Reading the interface of a minibinder for MazF3

The starting design is a helical, 80-residue minibinder modelled against the mRNA interferase MazF3. The structures and the changes in binding described here are predicted, not measured.

Target sequence: MRPIHIAHLDKTRPVLVLTRELVRPYLTRVTIAPITSTIRGLSTEVPVGASNGLDHDSVVSCDNVVTVPTSTLGRLIGHLLPGQETQLAEAIRAAFDLA

Starting binder sequence: GDDDGGDDDDVEALAAMFLDLVLLLLPDDGSDEARRVAERRVRAFSSAKSESELRQAARDFGLESAFDAFLRASRRRRSQ

Here is the predicted structure of the unmutated complex.
Amino acid sequence: MRPIHIAHLDKTRPVLVLTRELVRPYLTRVTIAPITSTIRGLSTEVPVGASNGLDHDSVVSCDNVVTVPTSTLGRLIGHLLPGQETQLAEAIRAAFDLA
Amino acid sequence: GDDDGGDDDDVEALAAMFLDLVLLLLPDDGSDEARRVAERRVRAFSSAKSESELRQAARDFGLESAFDAFLRASRRRRSQ
């Protein structure tokens, strides 16, 4: 299951790591999606919350995916659940017009 | 194109992001076959030093249409 970390961006915020753990040792960057409590109800959002180690009902925003240096990641907060992994795949397809 | 807002860093970031999205959508049954498929793609996309090389890597895996969609979506987000 994909991990959720604190990330040190413009400010400290939770992010979902999209990069597979299998491939992270080969890369100096990771692809992340920010997690926000501003919920818009979009097909590109994945609901997350307390079961994932978060303080508030939130969403993974797949419209705001970025690739950053691996050093941007701080401590582990939690992980996605299996049903949320399925929702993530659909949200990514919607955000990038992928089949 | 003639928008060159960075050379190697932009290509490396595009390659990393596209690889991550492709692998995210690739079925993973935990088999050695699935692992070998993922490793081949990592090697190919990590070796690309230009958009042209990245497109060739995508073409080699039958992913050129996905790559075009990805570039369009990424360019829309950068311009906003």

The binder's first helix lays Met17, Leu21, Leu24 and Leu25 on a largely hydrophobic target surface that includes Val65, Ala89, Ile92 and Phe96. From the fourth helix, binder Phe70 and Ala73 also meet target Phe96, while the second helix rests near target Leu22 and Val23. Binder Asp28 and Arg77 form salt bridges with target Arg20 and Asp63, respectively.

All mutations are in the binder. Each variant is made from and compared with the reference, the best design so far.

Pick the right word for the binding of the p.Asp9Glu plus p.Asp20Thr variant: stronger or weaker?

Prediction: Stronger, and both mutations enter the reference. Binder Asp20 hydrogen-bonds to target Thr19 and Thr31. Threonine keeps the bond to Thr19, packs against both and adds target Leu18. An uncharged side chain may suit this spot better. Loop position 9 makes no lasting contact either way, though the two effects are not separated.

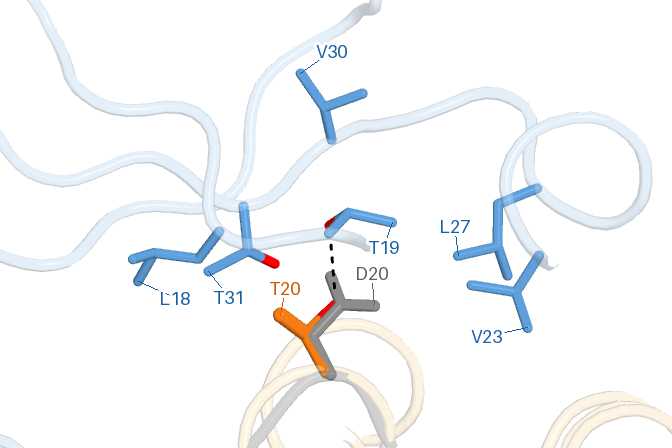
The p.Asp20Thr site, with the old side chain gray, the new one orange and target residues, including Leu18, Thr19 and Thr31, blue. These views use one predicted model apiece and draw its polar contacts as dashes; a bond that most other predictions lack is treated as absent in the text.

Could you say whether, after p.Leu21Val and p.Leu24Asn, the binder attaches better than before?

Prediction: No, it attaches far less well. Binder Val21 keeps target Phe96 but loses Ile92. Binder Asn24 hydrogen-bonds to target Arg2 and the Leu18 backbone, but gives up Leu88 and Ala89. The new bonds apparently cannot repay the lost hydrophobic packing.

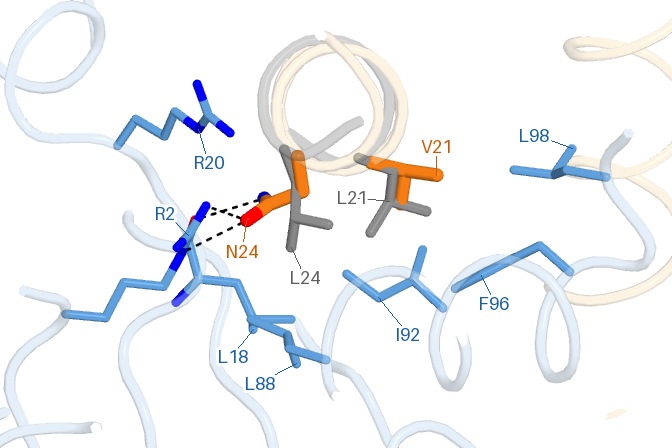
Mutations p.Leu21Val and p.Leu24Asn beside target Arg2, Leu18, Ile92 and Phe96.

Does p.Phe70Arg tend to improve or spoil binding to the target?

Prediction: It spoils it greatly. Arginine still lies against target Phe96, but binder Ala73 loses its contact with that ring, among other shifts. A charged, flexible chain is probably a poor substitute for an aromatic partner here.

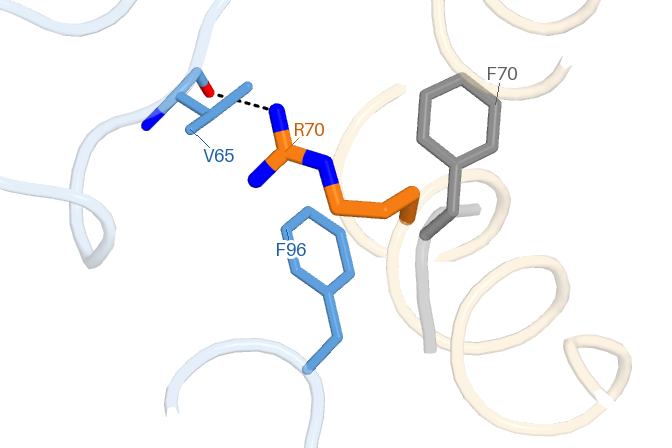
Mutation p.Phe70Arg near target Val65 and Phe96, with the old binder overlaid on the new pose.

Which word fits the p.Glu39Phe variant's binding: stronger or weaker?

Prediction: Stronger, so Phe39 joins the reference. In the binder's second helix, Glu39 hydrogen-bonds to and rests on target Tyr26. Phenylalanine gives up the bond but covers target Leu22, Val23 and Tyr26, suggesting that this patch rewards a broad nonpolar face.

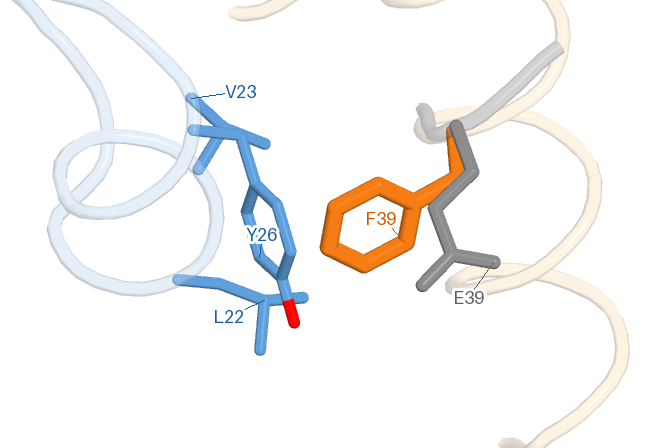
Mutation p.Glu39Phe with target Leu22, Val23 and Tyr26.

After p.Met17Lys and p.Arg76Val, does the binder attach better?

Prediction: No, it attaches less well. Binder Met17 packs against target Val65 and Val66. Lysine keeps Val65, bonds to its backbone and reaches target Phe96, but loses Val66. Binder position 76 loses only a faint touch on target Asp97. Placing a charge among nonpolar groups is a plausible cost, though neither mutation is tested alone.

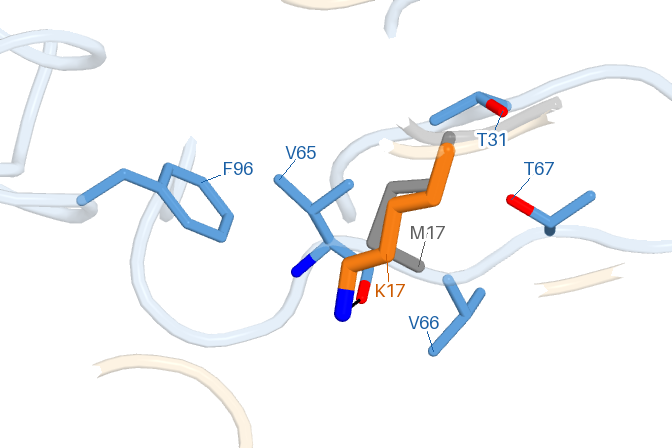
Mutation p.Met17Lys with target Val65, Val66 and Phe96.

Would you expect p.Leu26Tyr to improve or spoil binding?

Prediction: It tends to spoil it. Binder Leu26 sits in a loop without a lasting target contact, and tyrosine only grazes target Ala99. Neighbouring packing actually increases, so the contacts do not explain the loss.

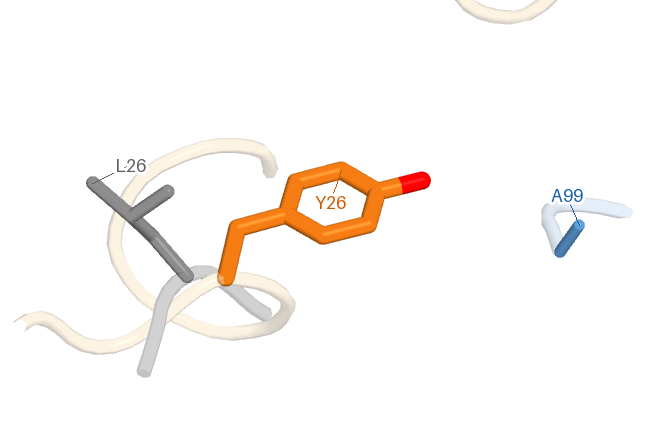
Mutation p.Leu26Tyr beside target Ala99.

Is binding stronger or weaker with p.Leu25Ala and p.Phe39Leu?

Prediction: Much weaker. Binder Leu25 lies against target Ala89, Arg93 and Leu98, whereas alanine offers only a backbone hydrogen bond to Arg93. Binder Leu39 keeps target Leu22 and Tyr26 but misses Val23. Both mutations remove nonpolar surface, and both may contribute.

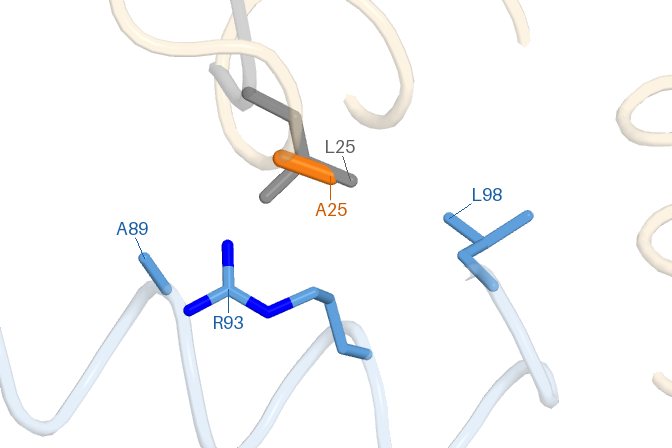
Mutation p.Leu25Ala with target Ala89, Arg93 and Leu98.

Could you say whether p.Asp10Gly with p.Ala73Gly makes the binder attach better?

Prediction: No, it attaches far less well. The binder loses the salt bridge from its loop residue Asp10 to target Arg29, and the contact from its Ala73 to target Phe96. Glycine may also loosen the fourth helix; the share of each effect is unknown.

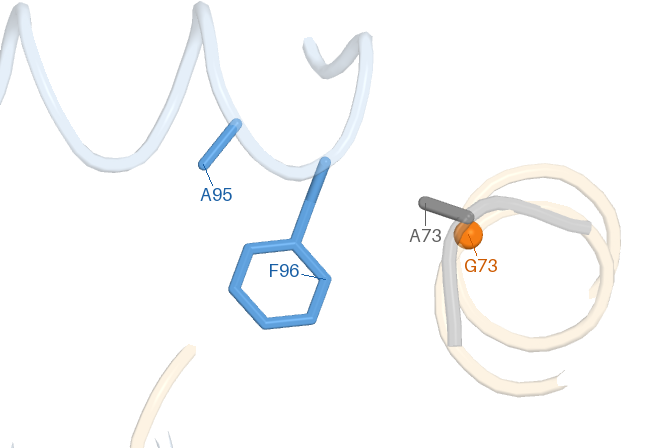
Mutation p.Ala73Gly near target Ala95 and Phe96.

Do p.Ala16Val and p.Ala73Val together tend to improve or spoil binding?

Prediction: They tend to improve it, and both are carried forward. In the first helix, binder Ala16 only brushes target Thr31 and Thr67, while valine settles against Arg29 and Thr67. Binder position 73 stays on target Phe96. The larger side chains may fill spare room, outweighing a lost contact between binder Leu25 and target Leu98, but neither can be credited alone.

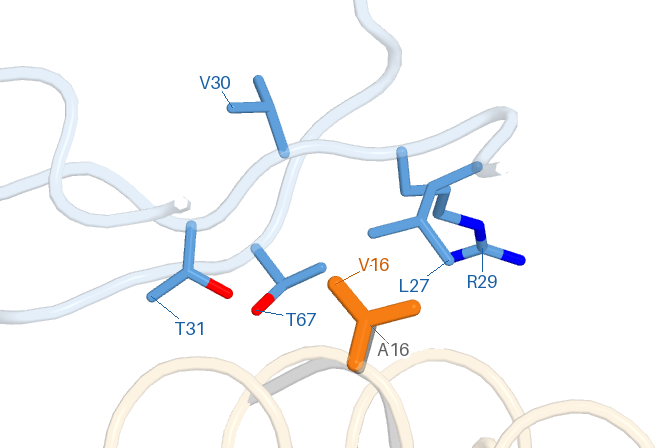
Mutation p.Ala16Val with target Arg29, Thr31 and Thr67.

Pick the word for binding after p.Ala13Asn and p.Leu24Ile: stronger or weaker?

Prediction: Much weaker. Binder Asn13 keeps alanine's contact with target Thr67 and adds a hydrogen bond to Arg29, whose salt bridge passes from binder Asp10 to Glu9. Binder Leu24 nestles among target Arg2, Leu18, Leu88, Ala89 and Ile92, and isoleucine loses Arg2 and Leu88. Branching closer to the backbone may fit this pocket poorly.

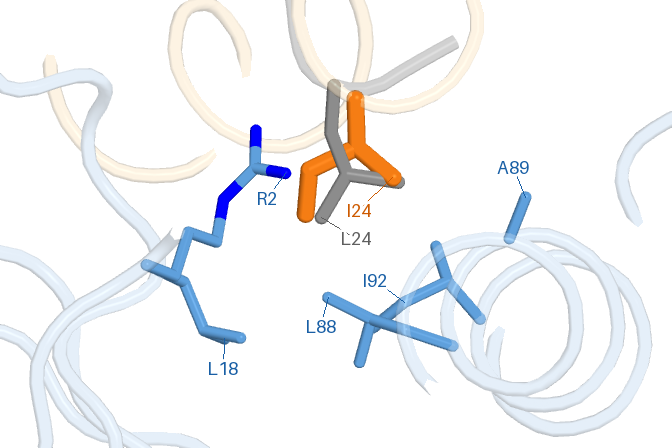
Mutation p.Leu24Ile among target Arg2, Leu18, Leu88, Ala89 and Ile92.

Does the binder attach better once it carries p.Leu24Ile and p.Ala66Gln?

Prediction: No, it attaches far less well. Here binder Ile24 loses only target Arg2. In the fourth helix, binder Gln66 packs against target Leu98, which alanine hardly reaches. The recurring isoleucine invites suspicion, but a polar glutamine beside a leucine could also cost something.

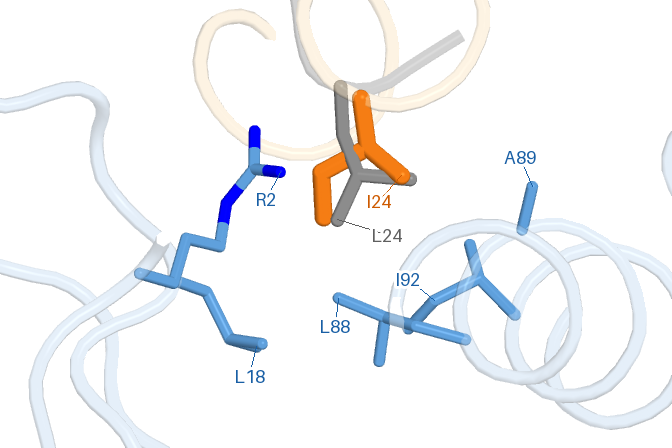
Mutation p.Leu24Ile beside target Arg2, Leu88 and Ile92.

Is binding improved or spoiled by p.Leu25Ala with p.Ala38Thr?

Prediction: It is badly spoiled. Binder position 25 trades packing against target Ala89 and Arg93 for a backbone bond to Arg93. In the second helix, binder Thr38 skims target Arg20, as alanine does, and also Val23. Binder Asp28 and Phe39 lose some packing too, so the disturbance may spread beyond the mutated sites.

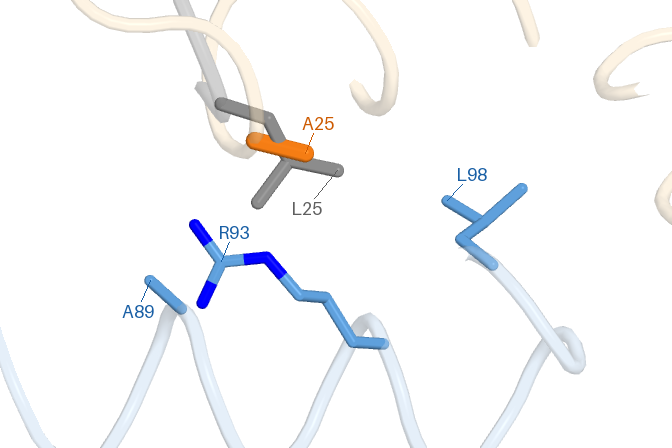
Mutation p.Leu25Ala near target Ala89, Arg93 and Leu98.

Stronger or weaker: which describes binding with p.Leu24Ile and p.Leu25Ala?

Prediction: Much weaker. Binder Ile24 retains all of leucine's partners, while binder Ala25 loses target Ala89 but touches Arg93 and Leu98 and bonds to Arg93 through its backbone. Binder Phe39 also slips off target Val23. Touching similar residues probably does not mean fitting them as snugly.

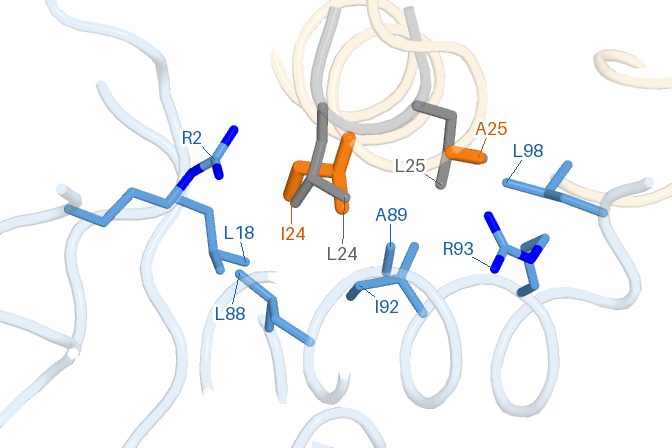
Mutations p.Leu24Ile and p.Leu25Ala with target Leu88, Ala89, Ile92 and Arg93.

With the present reference, does p.Leu26Tyr make the binder attach better?

Prediction: No, it attaches far less well. Neither side chain holds a contact with the target. Elsewhere, binder Leu19, Asp28 and Phe39 lose packing while Val16 and Leu25 gain some. Since tyrosine fares poorly in both backgrounds, leucine may support the binder's own loop shape, but direct contacts give no explanation.

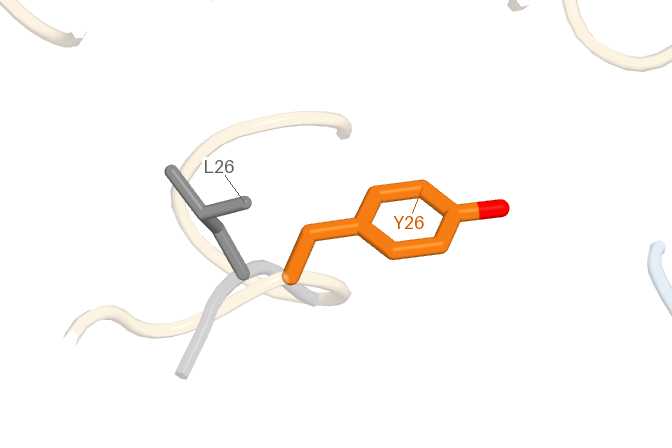
Mutation p.Leu26Tyr, with no target residue near enough to draw.

Would p.Asp10Ser with p.Leu24His tend to improve or spoil binding?

Prediction: The pair spoils it greatly. Binder Ser10 lacks the salt bridge to target Arg29. Binder His24 makes hydrogen bonds to target Arg2 and, through its backbone, Arg20, but loses Leu18. The missing charge pair and a polar ring in an oily pocket are both plausible causes.

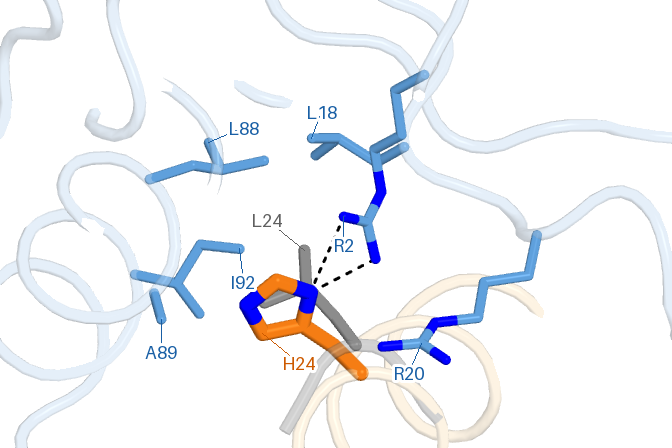
Mutation p.Leu24His with target Arg2, Leu18, Arg20 and Ile92.

Pick the right word for the p.Arg35Asp variant's binding: stronger or weaker?

Prediction: Neither; about equal, and the reference keeps Arg35. Either side chain leans from the second helix onto target Leu22, so the sign of the charge seems to matter little here.

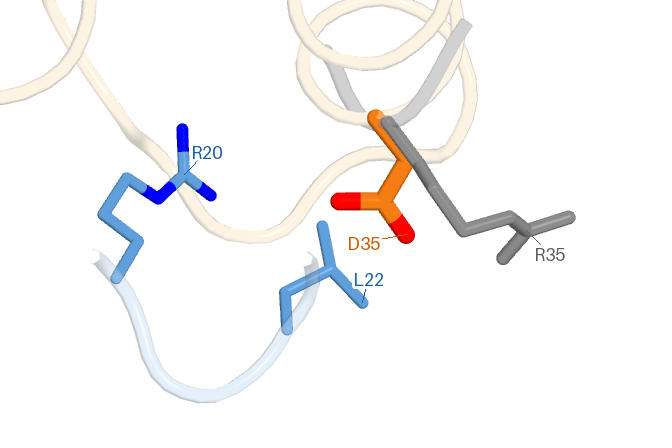
Mutation p.Arg35Asp near target Arg20 and Leu22.

Could you say whether the binder attaches better after p.Ser74Val?

Prediction: No, about as before, so Ser74 stays in the binder's fourth helix. Serine and valine both merely graze target Phe96, probably too lightly for added hydrophobicity to pay.

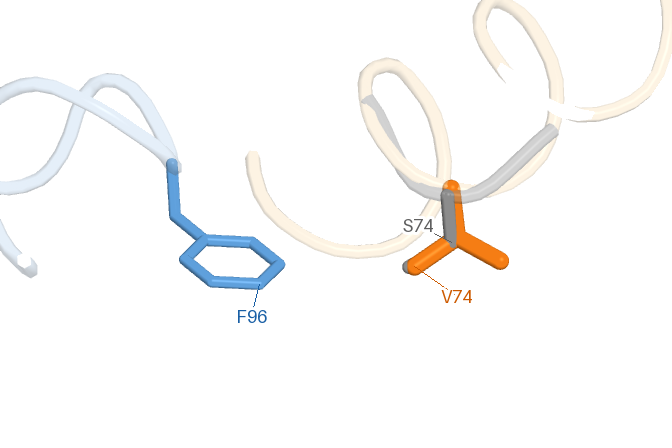
Mutation p.Ser74Val beside target Phe96.

Does p.Ala69Leu tend to improve or spoil binding?

Prediction: It spoils it severely. Binder Ala69, also in the fourth helix, lightly touches target Phe96, Asp97 and Leu98, while leucine packs against Leu98 alone. Crowding is possible, though the contacts do not account for so large a loss.

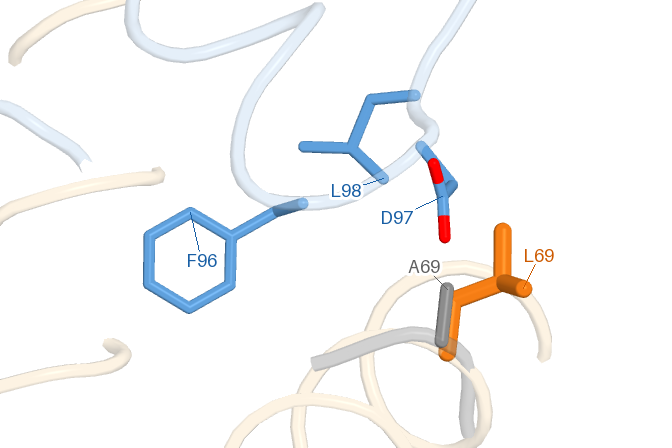
Mutation p.Ala69Leu with target Phe96, Asp97 and Leu98.

Is the p.Leu24Trp variant's binding stronger or weaker?

Prediction: Much weaker. Tryptophan keeps most of leucine's partners but loses target Leu18. Binder Leu23, Leu25 and Phe39 also lose target Arg20, Ala89 and Val23, respectively, as though the bulky ring props the surfaces apart.

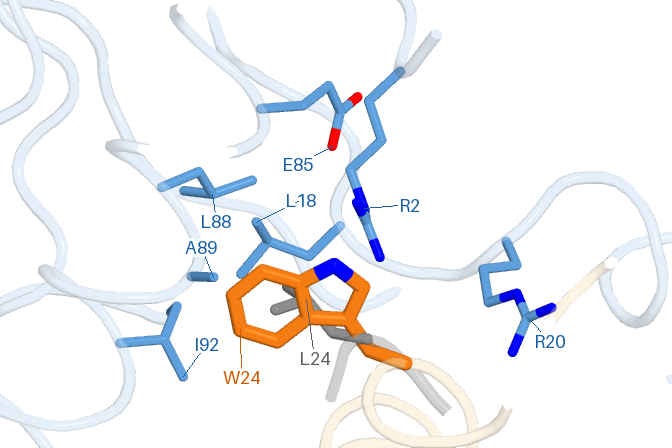
Mutation p.Leu24Trp among target Arg2, Leu18, Leu88, Ala89 and Ile92.

The best design overall carries p.Asp9Glu, p.Ala16Val, p.Asp20Thr, p.Glu39Phe and p.Ala73Val. It is predicted to bind far better than the starting design, and its interface is modelled with confidence.

Final binder sequence: GDDDGGDDEDVEALAVMFLTLVLLLLPDDGSDEARRVAFRRVRAFSSAKSESELRQAARDFGLESAFDAFLRVSRRRRSQ

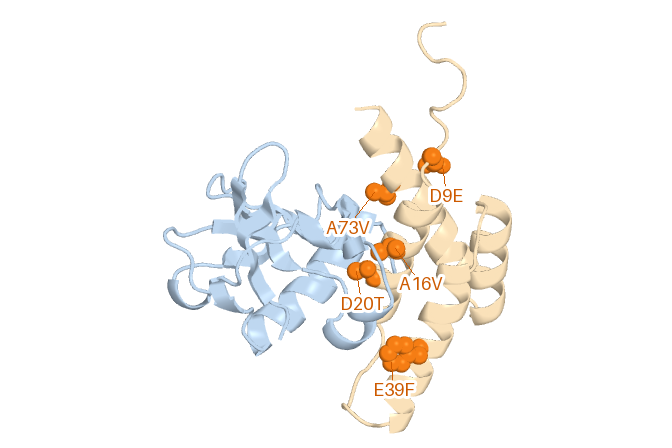
The whole final complex, with the target pale blue, the binder pale orange and side chains that differ from the start as orange spheres.

Against this target, the predictions favor a closely fitted hydrophobic core. Binder position 24 prefers leucine in the pocket around target Leu18, Leu88 and Ile92. Every variant with asparagine, histidine, isoleucine or tryptophan there fares far worse, although only tryptophan is tested alone. Binder Met17, Leu21 and Leu25 appear worth keeping beside it. Target Phe96 is best met by aromatic binder Phe70 and a compact nonpolar residue at 73, and the target patch of Leu22, Val23 and Tyr26 by binder Phe39.

Around that core, the favored binder has valine at 16, threonine at 20, and salt bridges from Asp10, Glu12, Asp28 and Arg77. Binder positions 35 and 74 tolerate the mutations tried. The predictions argue against charge in the core, tyrosine at binder position 26 and leucine at 69. On the evidence of paired mutations, they also discourage trimming the binder's nonpolar contact residues or removing its Asp10.